How does an antibody grip a hydrophobic patch that is ringed with negative charge? The ubiquitin-like domain of Arabidopsis thaliana ubiquitin carboxyl-terminal hydrolase 6 poses this problem: a helix and its neighbouring loops expose nonpolar side chains among aspartates and glutamates, which are costly to bury without a polar partner.

The target sequence: PTVSVKWQKKVLDGIEIDVSLPPYVFKAQLYDLTGVPPERQKIMVKGGLLKDDGDWAAIGVKDGQKLMMMGTADEI

The starting antibody Fv: VH: QVQLQESGPGLVKPSQTLSLTCSFSGFSPSTSSITIGWIRQPSGKGLEWLAHIFWKDLKYYNPSLKSRLTISKDTSKNQVSLKITSVTAADTAVYFCAHLNVVYRSFDYWGQGTLVTVSS VL: DIQMTQSTSSLSASVGDRVTITCRASQSIDKRLNWYQQKPGKAVKLLIYYASTLQSGVPSRFSGSGSGTDYTLTISSLQQEDFATYFCQQDYAILPTFGQGTKLEIK

Folding the sequences together gives this model.
């Protein structure tokens, strides 16, 4: 599925999730886009914060879903 | 069974580009999601992580070496390559490729390593 | 950058001894720590992941423990084949780092 992620005042559209891979990989994609390393990403999903080893099937992410992320980016 | 094997030039002159290839097999079902990393070890010293490459060509590099490193993947050949530009004697090491298990986040299978010597 | 420190570079022990190797992280890593064994001329072997989980095929005399910043690898009864260098590595950050290694020498 493809989702959008809101971080601060930005909306990152068209983020493709491979649900066969753990959410850790999704967090790596967001690090590449935002500079917020996975260990500082707080992403709210069904049932609470997205865990690195969470089960995408239980989370139930849908195509076009909007997600919120909080976290501080790495400095240059 | 899972296998990884490094291939490299053995000897490289200073200022040249060092090219390494990791050939891997035995992973199932898809090689496009396989994460491969490169780690090196100078003689008598510890392990230094260099780079790894994830799904959709996400690439991460050791920050101290980032300007000289390029990692790439050819899924049709089951190969991951690493290039190091402008080599010096400090780049003399045994170079390993290893599989990064993204579930357990550990390097669970390693190649035997290939020695690269940088010498004039 | 998360620095991993193995304060002991070399350690001598006899067959049958209980041996403990330590590793300290520069920040809390929430058990995201792996242990590896390297014998001369051989590929590196994963022993333990997630601080305490034994990799398949690794003898039960190996165990791991720790939390926060402080982690240990224990060999309960040292065997001659355990002569090797042991490395810790954090996987808490997406950019992994290794300890300097501890060489275990058998008397």
């Amino acid at each position: 599925p493809t989702v959008s992620v809101k971080w601060q005042k930005k909306v990152l559209d068209g983020i493709e999730i491979d649900v066969s891979l753990p959410p850790y990989v999704f967090k790596a994609q967001l690090y590449d886009l935002t500079g917020v390393p996975p260990e500082r990403q707080k992403i709210m999903v069904k049932g609470g914060l997205l865990k690195d080893d969470g089960d995408w099937a239980a989370i139930g992410v849908k195509d076009g879903q909007k997600l919120m992320m909080m976290g501080t980016a790495d400095e240059i | 069974q899972v296998q990884l094997q490094e291939s490299g030039p053995g000897l490289v002159k200073p200022s040249q580009t060092l090219s390494l290839t990791c050939s891997f097999s035995g992973f199932s079902p898809s090689t496009s999601s396989i994460t491969i990393g490169w780690i090196r070890q100078p003689s008598g010293k510890g392990l230094e992580w260099l780079a790894h490459i994830f799904w959709k060509d996400l690439k991460y590099y050791n920050p101290s070496l980032k300007s000289r490193l390029t990692i790439s993947k050819d899924t049709s050949k089951n190969q991951v390559s690493l290039k190091i530009t402008s080599v010096t004697a400090a780049d003399t090491a045994v170079y390993f490729c290893a599989h990064l298990n993204v579930v357990y986040r550990s390097f669970d299978y390693w190649g035997q390593g290939t020695l690269v010597t940088v010498s004039s | 950058d998360i620095q991993m420190t193995q304060s002991t570079s070399s350690l001598s022990a006899s067959v049958g001894d209980r041996v403990t190797i330590t590793c300290r992280a520069s920040q809390s890593i929430d058990k995201r720590l792996n242990w590896y064994q390297q014998k001369p001329g051989k590929a590196v072997k994963l022993l333990i992941y997630y601080a305490s989980t034994l990799q398949s095929g690794v003898p039960s005399r190996f165990s791991g423990s720790g939390s926060g910043t402080d982690y240990t690898l224990t060999i309960s009864s040292l065997q001659q084949e355990d002569f090797a260098t042991y490395f810790c590595q954090q996987d808490y950050a997406i950019l992994p780092t290794f300890g300097q290694g501890t060489k275990l020498e058998i008397k």

All structures and binding outcomes here are computed predictions, not measurements. Residues are numbered sequentially along each chain. Each variant is made from, and compared with, the working design, meaning the best one so far.

## Variant 1

Heavy-chain Leu58 rests against the target's Ala28, Gln29 and Asp32, while heavy-chain Arg105 lies on target Tyr24 and forms a salt bridge with Asp52. Is L58D+R105K a help, a hindrance or neither for predicted binding?

A major hindrance, and no reliable pose emerges. Aspartate may be repelled by target Asp32, and lysine lacks arginine's flat, hydrogen-bonding tip, but either mutation could be responsible.

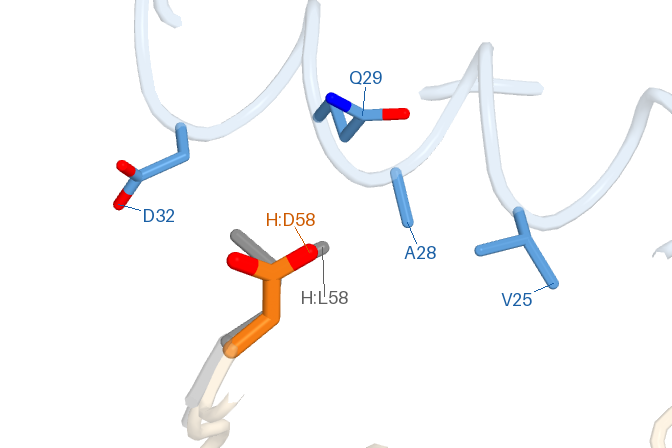
Heavy-chain L58D is overlaid on the earlier pose, with the old side chain gray, the new one orange, and target Val25, Ala28, Gln29 and Asp32 blue. The close-ups each come from a single predicted structure, whose polar contacts are dashed; the text counts only contacts that most of the models share.

## Variant 2

Heavy-chain Trp55 covers the target's Glu16, Asp18, Leu21, Val25 and Gln29, whereas heavy-chain Val103 only grazes target Pro22. True or false: W55S+V103Y is predicted to bind less tightly than the working design?

False; predicted binding is roughly equal, and the working design stays. The pose changes, however. Ser55 hydrogen-bonds to target Asp32, and Tyr103 meets target Val25 and Ala28 while making a backbone hydrogen bond with Tyr24. These contacts may offset the lost tryptophan.

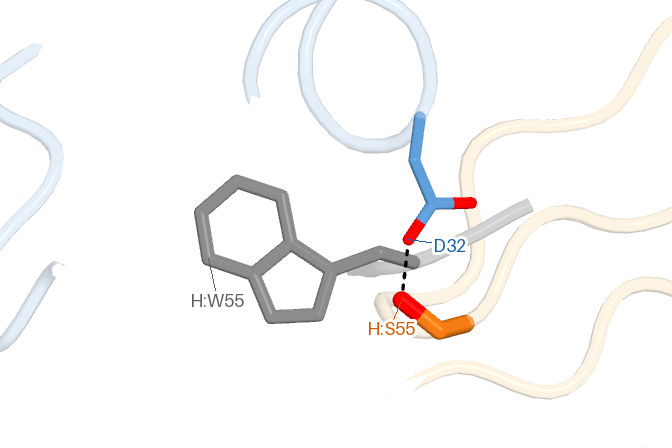
Heavy-chain W55S appears beside target Asp32, with the old binder overlaid on the new pose.

## Variant 3

Light-chain Tyr92 leans on the target's Glu39. What is the verdict on Y92D: tighter, looser or the same predicted binding?

Far looser, with no dependable placement of the antibody. The likely reason is that a broad ring gives way to a short acid that repels the target's glutamate.

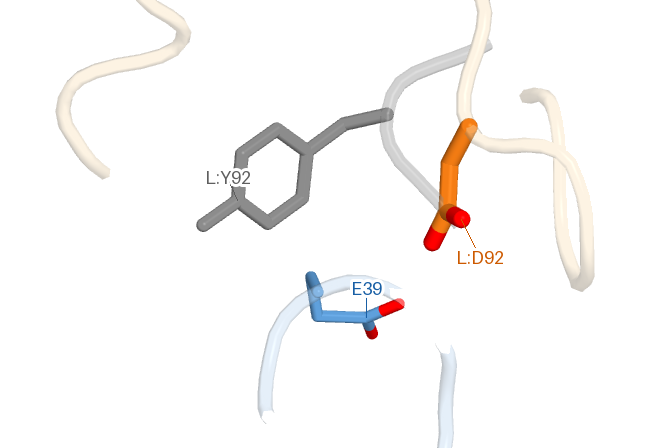
Light-chain Y92D is shown with target Glu39.

## Variant 4

Heavy-chain Ser33 touches target Leu21, and light-chain Ile94 sits against target Ala28, Tyr31 and Pro38. Does S33V+I94Q bring about stronger predicted binding?

No, computed binding weakens sharply and the pose becomes uncertain. A polar amide plausibly suits that nonpolar cluster poorly, though the valine may share the blame.

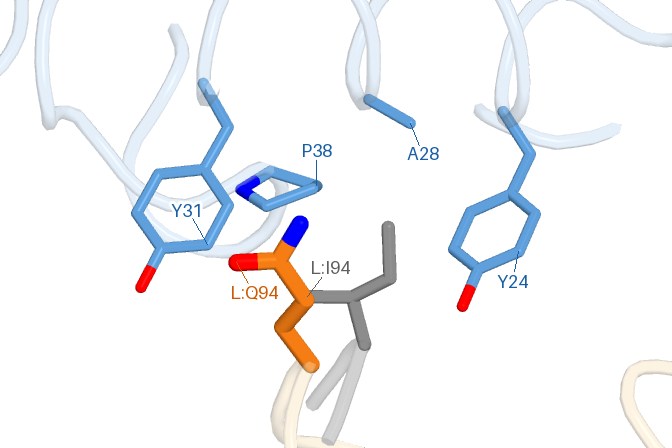
Light-chain I94Q is overlaid on the earlier pose near target Tyr24, Ala28, Tyr31 and Pro38.

## Variant 5

Heavy-chain Leu58 lies along the target helix, and heavy-chain Arg105 spans target Tyr24 and Asp52. Could you say whether L58Q+R105W is favourable for predicted binding?

It is highly unfavourable, leaving no trustworthy pose. Tryptophan offers a flat face but cannot form the salt bridge, and glutamine is less hydrophobic than leucine. Both losses may matter.

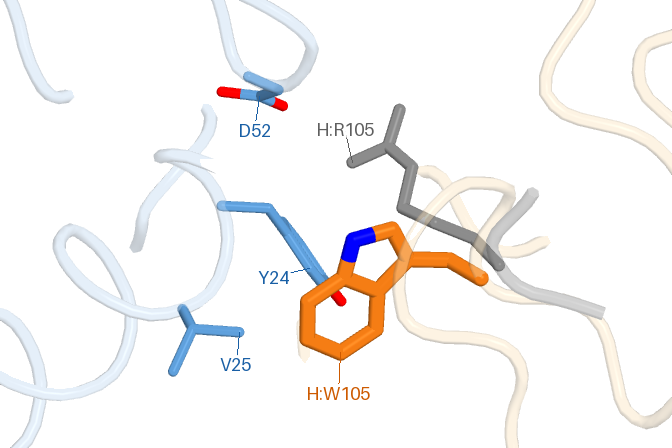
Heavy-chain R105W is overlaid on the earlier pose near target Tyr24, Val25 and Asp52.

## Variant 6

Heavy-chain Arg105 pairs with target Asp52 beside Tyr24, while light-chain Ala93 just brushes target Tyr24 and Glu39. Is R105Y+A93S expected to help binding, hinder it or do neither?

It hinders predicted binding greatly, and the complex cannot be modelled with confidence. Losing the charge pair seems a likelier cause than adding serine's small hydroxyl, although neither mutation is tested alone.

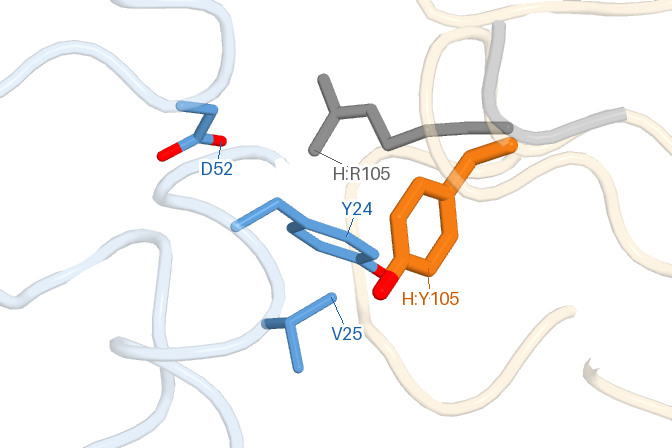
Heavy-chain R105Y is overlaid on the earlier pose beside target Tyr24, Val25 and Asp52.

## Variant 7

Heavy-chain Val103 hardly reaches the target's Pro22. True or false: V103W is predicted to bind less tightly than the working design?

False; it is predicted to bind more tightly, and V103W is carried forward. Trp103 settles against target Leu21 and Pro22. Its large ring probably buries nonpolar loop surface that valine is too short to cover.

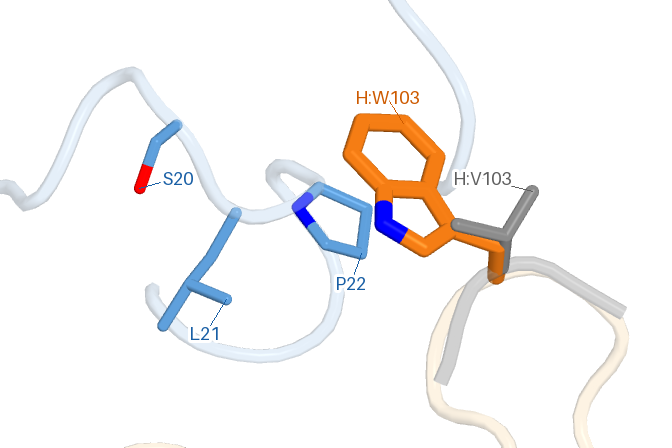
Heavy-chain V103W is shown with target Ser20, Leu21 and Pro22.

## Variant 8

Heavy-chain Leu58 still contacts target Ala28, Gln29 and Asp32, and heavy-chain Arg105 still engages target Tyr24 and Asp52. Is modelled binding tighter, looser or the same with L58Q+R105V?

Much looser, with no credible pose to inspect. Valine has neither arginine's reach nor its charge, which may explain the drop, but the glutamine's share is unknown.

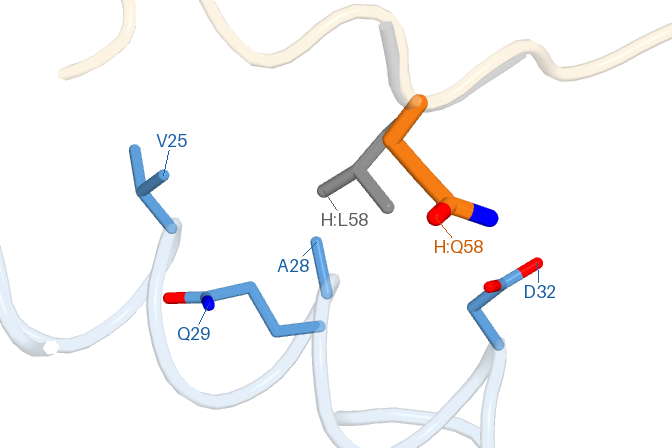
Heavy-chain L58Q is overlaid on the earlier pose near target Val25, Ala28, Gln29 and Asp32.

## Variant 9

Heavy-chain Trp55 now lies against the target's Glu16, Asp18, Leu21 and Gln29. Does W55K bring about stronger computed binding?

No; predicted binding about matches the working design, which is kept. Lys55 merely skims target Gln29 and makes no salt bridge with the nearby acids. The contacts do not explain why losing so much packing costs so little.

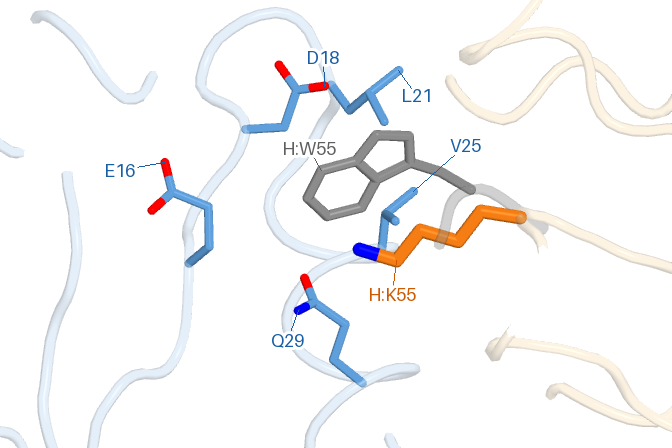
Heavy-chain W55K is shown with target Glu16, Asp18, Leu21, Val25 and Gln29.

## Variant 10

Heavy-chain Trp55 meets target Glu16, Asp18, Leu21 and Gln29, and heavy-chain Trp103 covers target Leu21 and Pro22. Is W55R+W103F a favourable change for predicted binding?

No, it is very unfavourable, and the antibody's position is left unresolved. Phenylalanine may cover the loop less well, or arginine may fit awkwardly. Neither readily explains so large a drop, since lysine at 55 and valine at 103 both allow a pose.

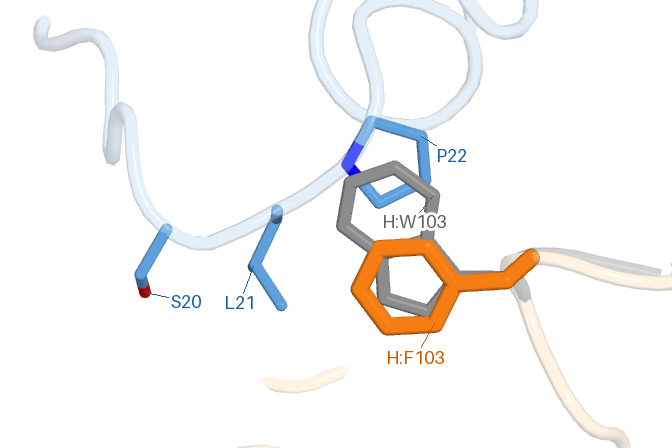
Heavy-chain W103F is overlaid on the earlier pose beside target Ser20, Leu21 and Pro22.

## Variant 11

Heavy-chain Trp55 spreads across target Leu21 and its polar neighbours, while heavy-chain Lys56 forms a salt bridge with target Glu16. Is W55H+K56N a help, a hindrance or neither for modelled binding?

Neither, really, so the pair is not kept. His55 retains contact with target Leu21, and Asn56 only grazes target Val25. The salt bridge appears dispensable, perhaps because water competes for it.

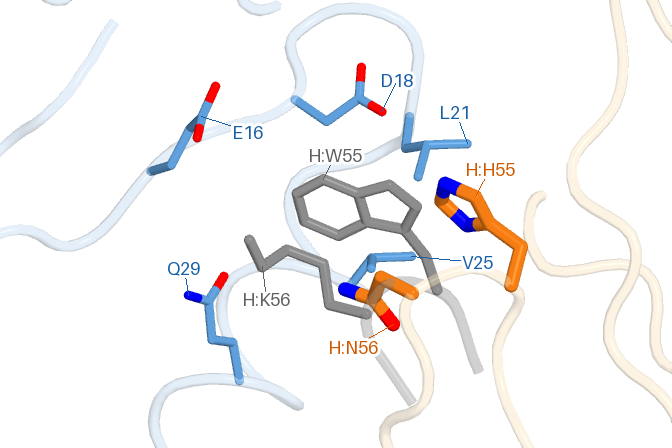
Heavy-chain W55H+K56N is shown with target Glu16, Asp18, Leu21, Val25 and Gln29.

## Variant 12

Heavy-chain Trp55 touches target Glu16, Asp18, Leu21 and Gln29. Heavy-chain Tyr60 rests on target Ala28 and Tyr31 and hydrogen-bonds to that alanine's backbone. True or false: W55Y+Y60L is expected to bind less tightly?

False; predicted binding is tighter, and both mutations enter the working design. Tyr55 lies on target Asp18, Leu21 and Val25, and Leu60 on target Tyr31. The backbone hydrogen bond seems unnecessary, but the contacts do not reveal which mutation brings the gain.

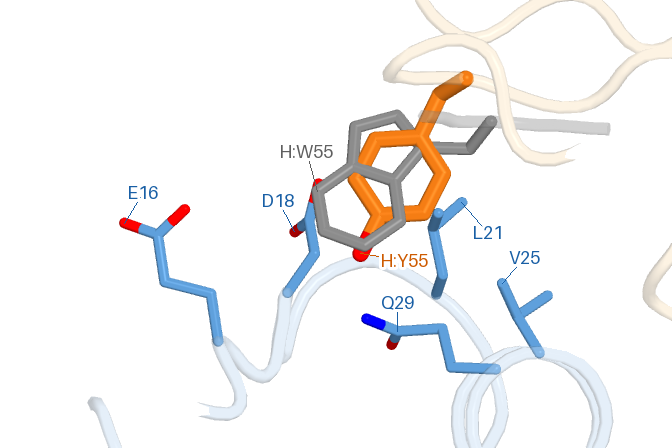
Heavy-chain W55Y is shown with target Glu16, Asp18, Leu21, Val25 and Gln29.

## Variant 13

Heavy-chain Tyr55 contacts target Asp18, Leu21 and Val25, while heavy-chain Lys59 scarcely meets target Asp32. What is the verdict on Y55W+K59G: tighter, looser or the same predicted binding?

Tighter, and both are carried forward. Trp55 covers target Glu16, Ile17, Asp18 and Leu21, while Gly59 makes no lasting contact. Heavy-chain Phe54 and light-chain Ile94 each gain contact with target Ala28. Glycine may let its loop settle closer, though its effect cannot be separated from tryptophan's.

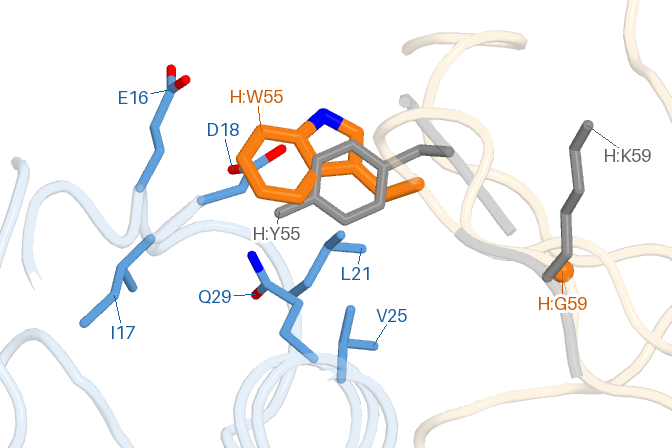
Heavy-chain Y55W+K59G is shown with target Glu16, Ile17, Asp18, Leu21, Val25 and Gln29.

## Variant 14

Heavy-chain Leu60 sits on target Tyr31, and light-chain Ala93 lightly brushes target Tyr24 and Glu39. Does L60F+A93H bring about stronger predicted binding?

Yes, and this becomes the working design. Phe60 spans target Ala28, Tyr31 and Asp32, while His93 leans on target Glu39 and hydrogen-bonds to Asp74. Heavy-chain Phe54 and Trp55 also pick up target Tyr24 and Val25, respectively. Broader coverage of the helix, the new hydrogen bond or both could account for the gain.

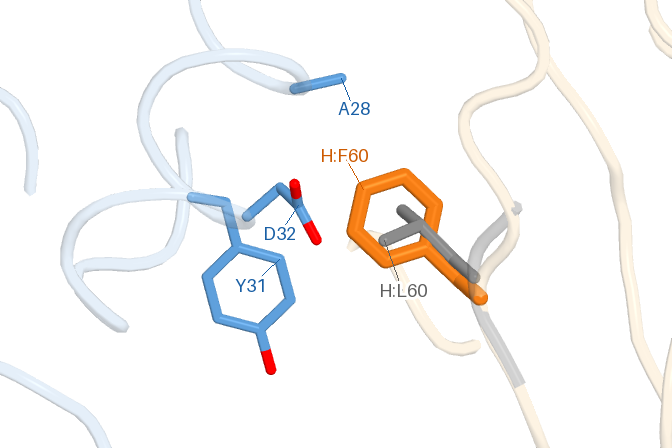
Heavy-chain L60F is shown with target Ala28, Tyr31 and Asp32.

## Variant 15

Heavy-chain Phe60 covers target Ala28, Tyr31 and Asp32, and light-chain Tyr92 rests on target Glu39. Could you say whether F60Y+Y92W is favourable for computed binding?

It is unfavourable, so neither mutation is kept. Tyr60 retains target Ala28 and Tyr31 and regains the backbone hydrogen bond, but loses Asp32. Trp92 still meets target Glu39. Burying the hydroxyl may cost more than its bond repays, or the larger light-chain ring may fit less well.

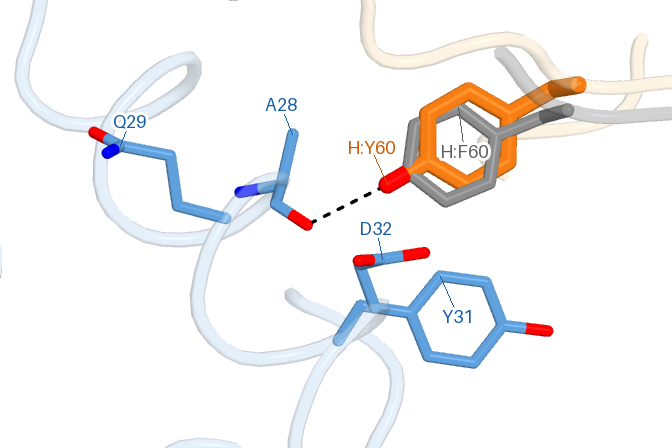
Heavy-chain F60Y is shown with target Ala28, Gln29, Tyr31 and Asp32.

## Variant 16

Heavy-chain Ser33 touches target Leu21, while light-chain His93 engages target Glu39 and Asp74. Is S33T+H93A a help, a hindrance or neither for predicted binding?

Neither, really, and the working design stands. Thr33 keeps the contact with target Leu21, but Ala93 only skims target Tyr24 and Glu39. Heavy-chain Leu58 and Phe60 lose touch with target Ala28 and Asp32, respectively. Unless threonine compensates, the histidine's hydrogen bond probably adds little.

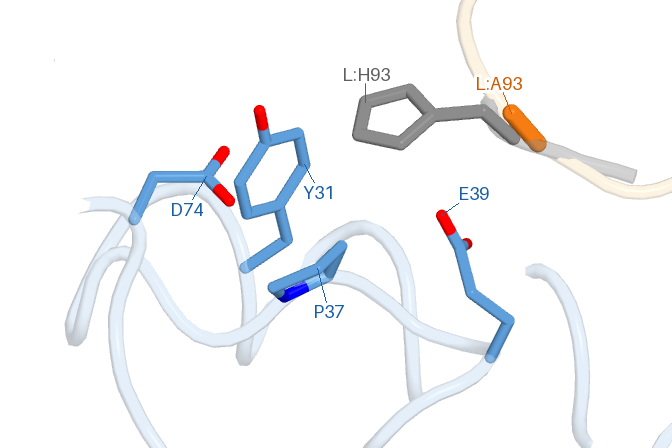
Light-chain H93A is shown with target Tyr31, Pro37, Glu39 and Asp74.

## What does this target want from a binder?

Variant 14 is the best overall and is predicted to bind far better than the start. It carries heavy-chain K59G+Y60F+V103W and light-chain A93H, and its interface is modelled with confidence.

Its sequence: VH: QVQLQESGPGLVKPSQTLSLTCSFSGFSPSTSSITIGWIRQPSGKGLEWLAHIFWKDLGFYNPSLKSRLTISKDTSKNQVSLKITSVTAADTAVYFCAHLNVWYRSFDYWGQGTLVTVSS VL: DIQMTQSTSSLSASVGDRVTITCRASQSIDKRLNWYQQKPGKAVKLLIYYASTLQSGVPSRFSGSGSGTDYTLTISSLQQEDFATYFCQQDYHILPTFGQGTKLEIK

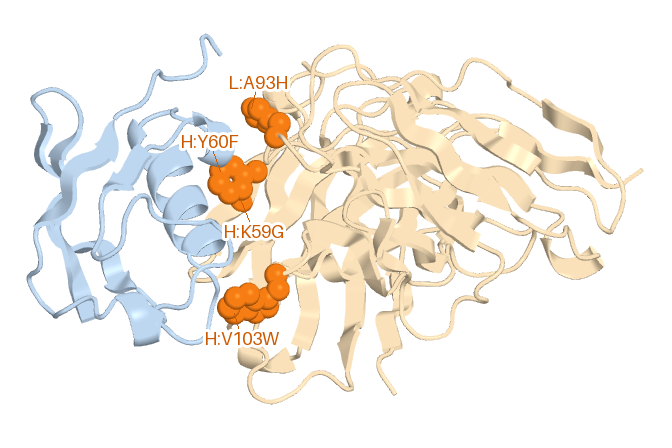
The whole final complex is shown with the target pale blue, the binder pale orange and the side chains that differ from the start as orange spheres.

The predictions favour broad nonpolar coverage of the target's helix and the loop before it. The clearest case is tryptophan at heavy-chain 103, over target Leu21 and Pro22, the only gain traced to a single mutation. Around target Ala28 and Tyr31, they favour heavy-chain Leu58 and Phe60 and light-chain Ile94, with glycine at heavy-chain 59, although this evidence comes from paired mutations.

At the acidic rim, the predictions favour keeping light-chain Tyr92 against target Glu39, and heavy-chain Arg105 against target Tyr24 and Asp52. Every variant that replaces this arginine fares far worse, even with lysine, though each also carries another mutation. The polar bonds of heavy-chain Lys56 and light-chain His93 appear less important, and heavy-chain 55 accepts several side chains despite tryptophan's wide footprint.

The changes to avoid, on these predictions, are an acid at light-chain 92, loss of heavy-chain Arg105 and the heavy-chain combination W55R+W103F. More tentatively, polar side chains are also best kept out of heavy-chain 58 and light-chain 94, where the antibody meets the helix.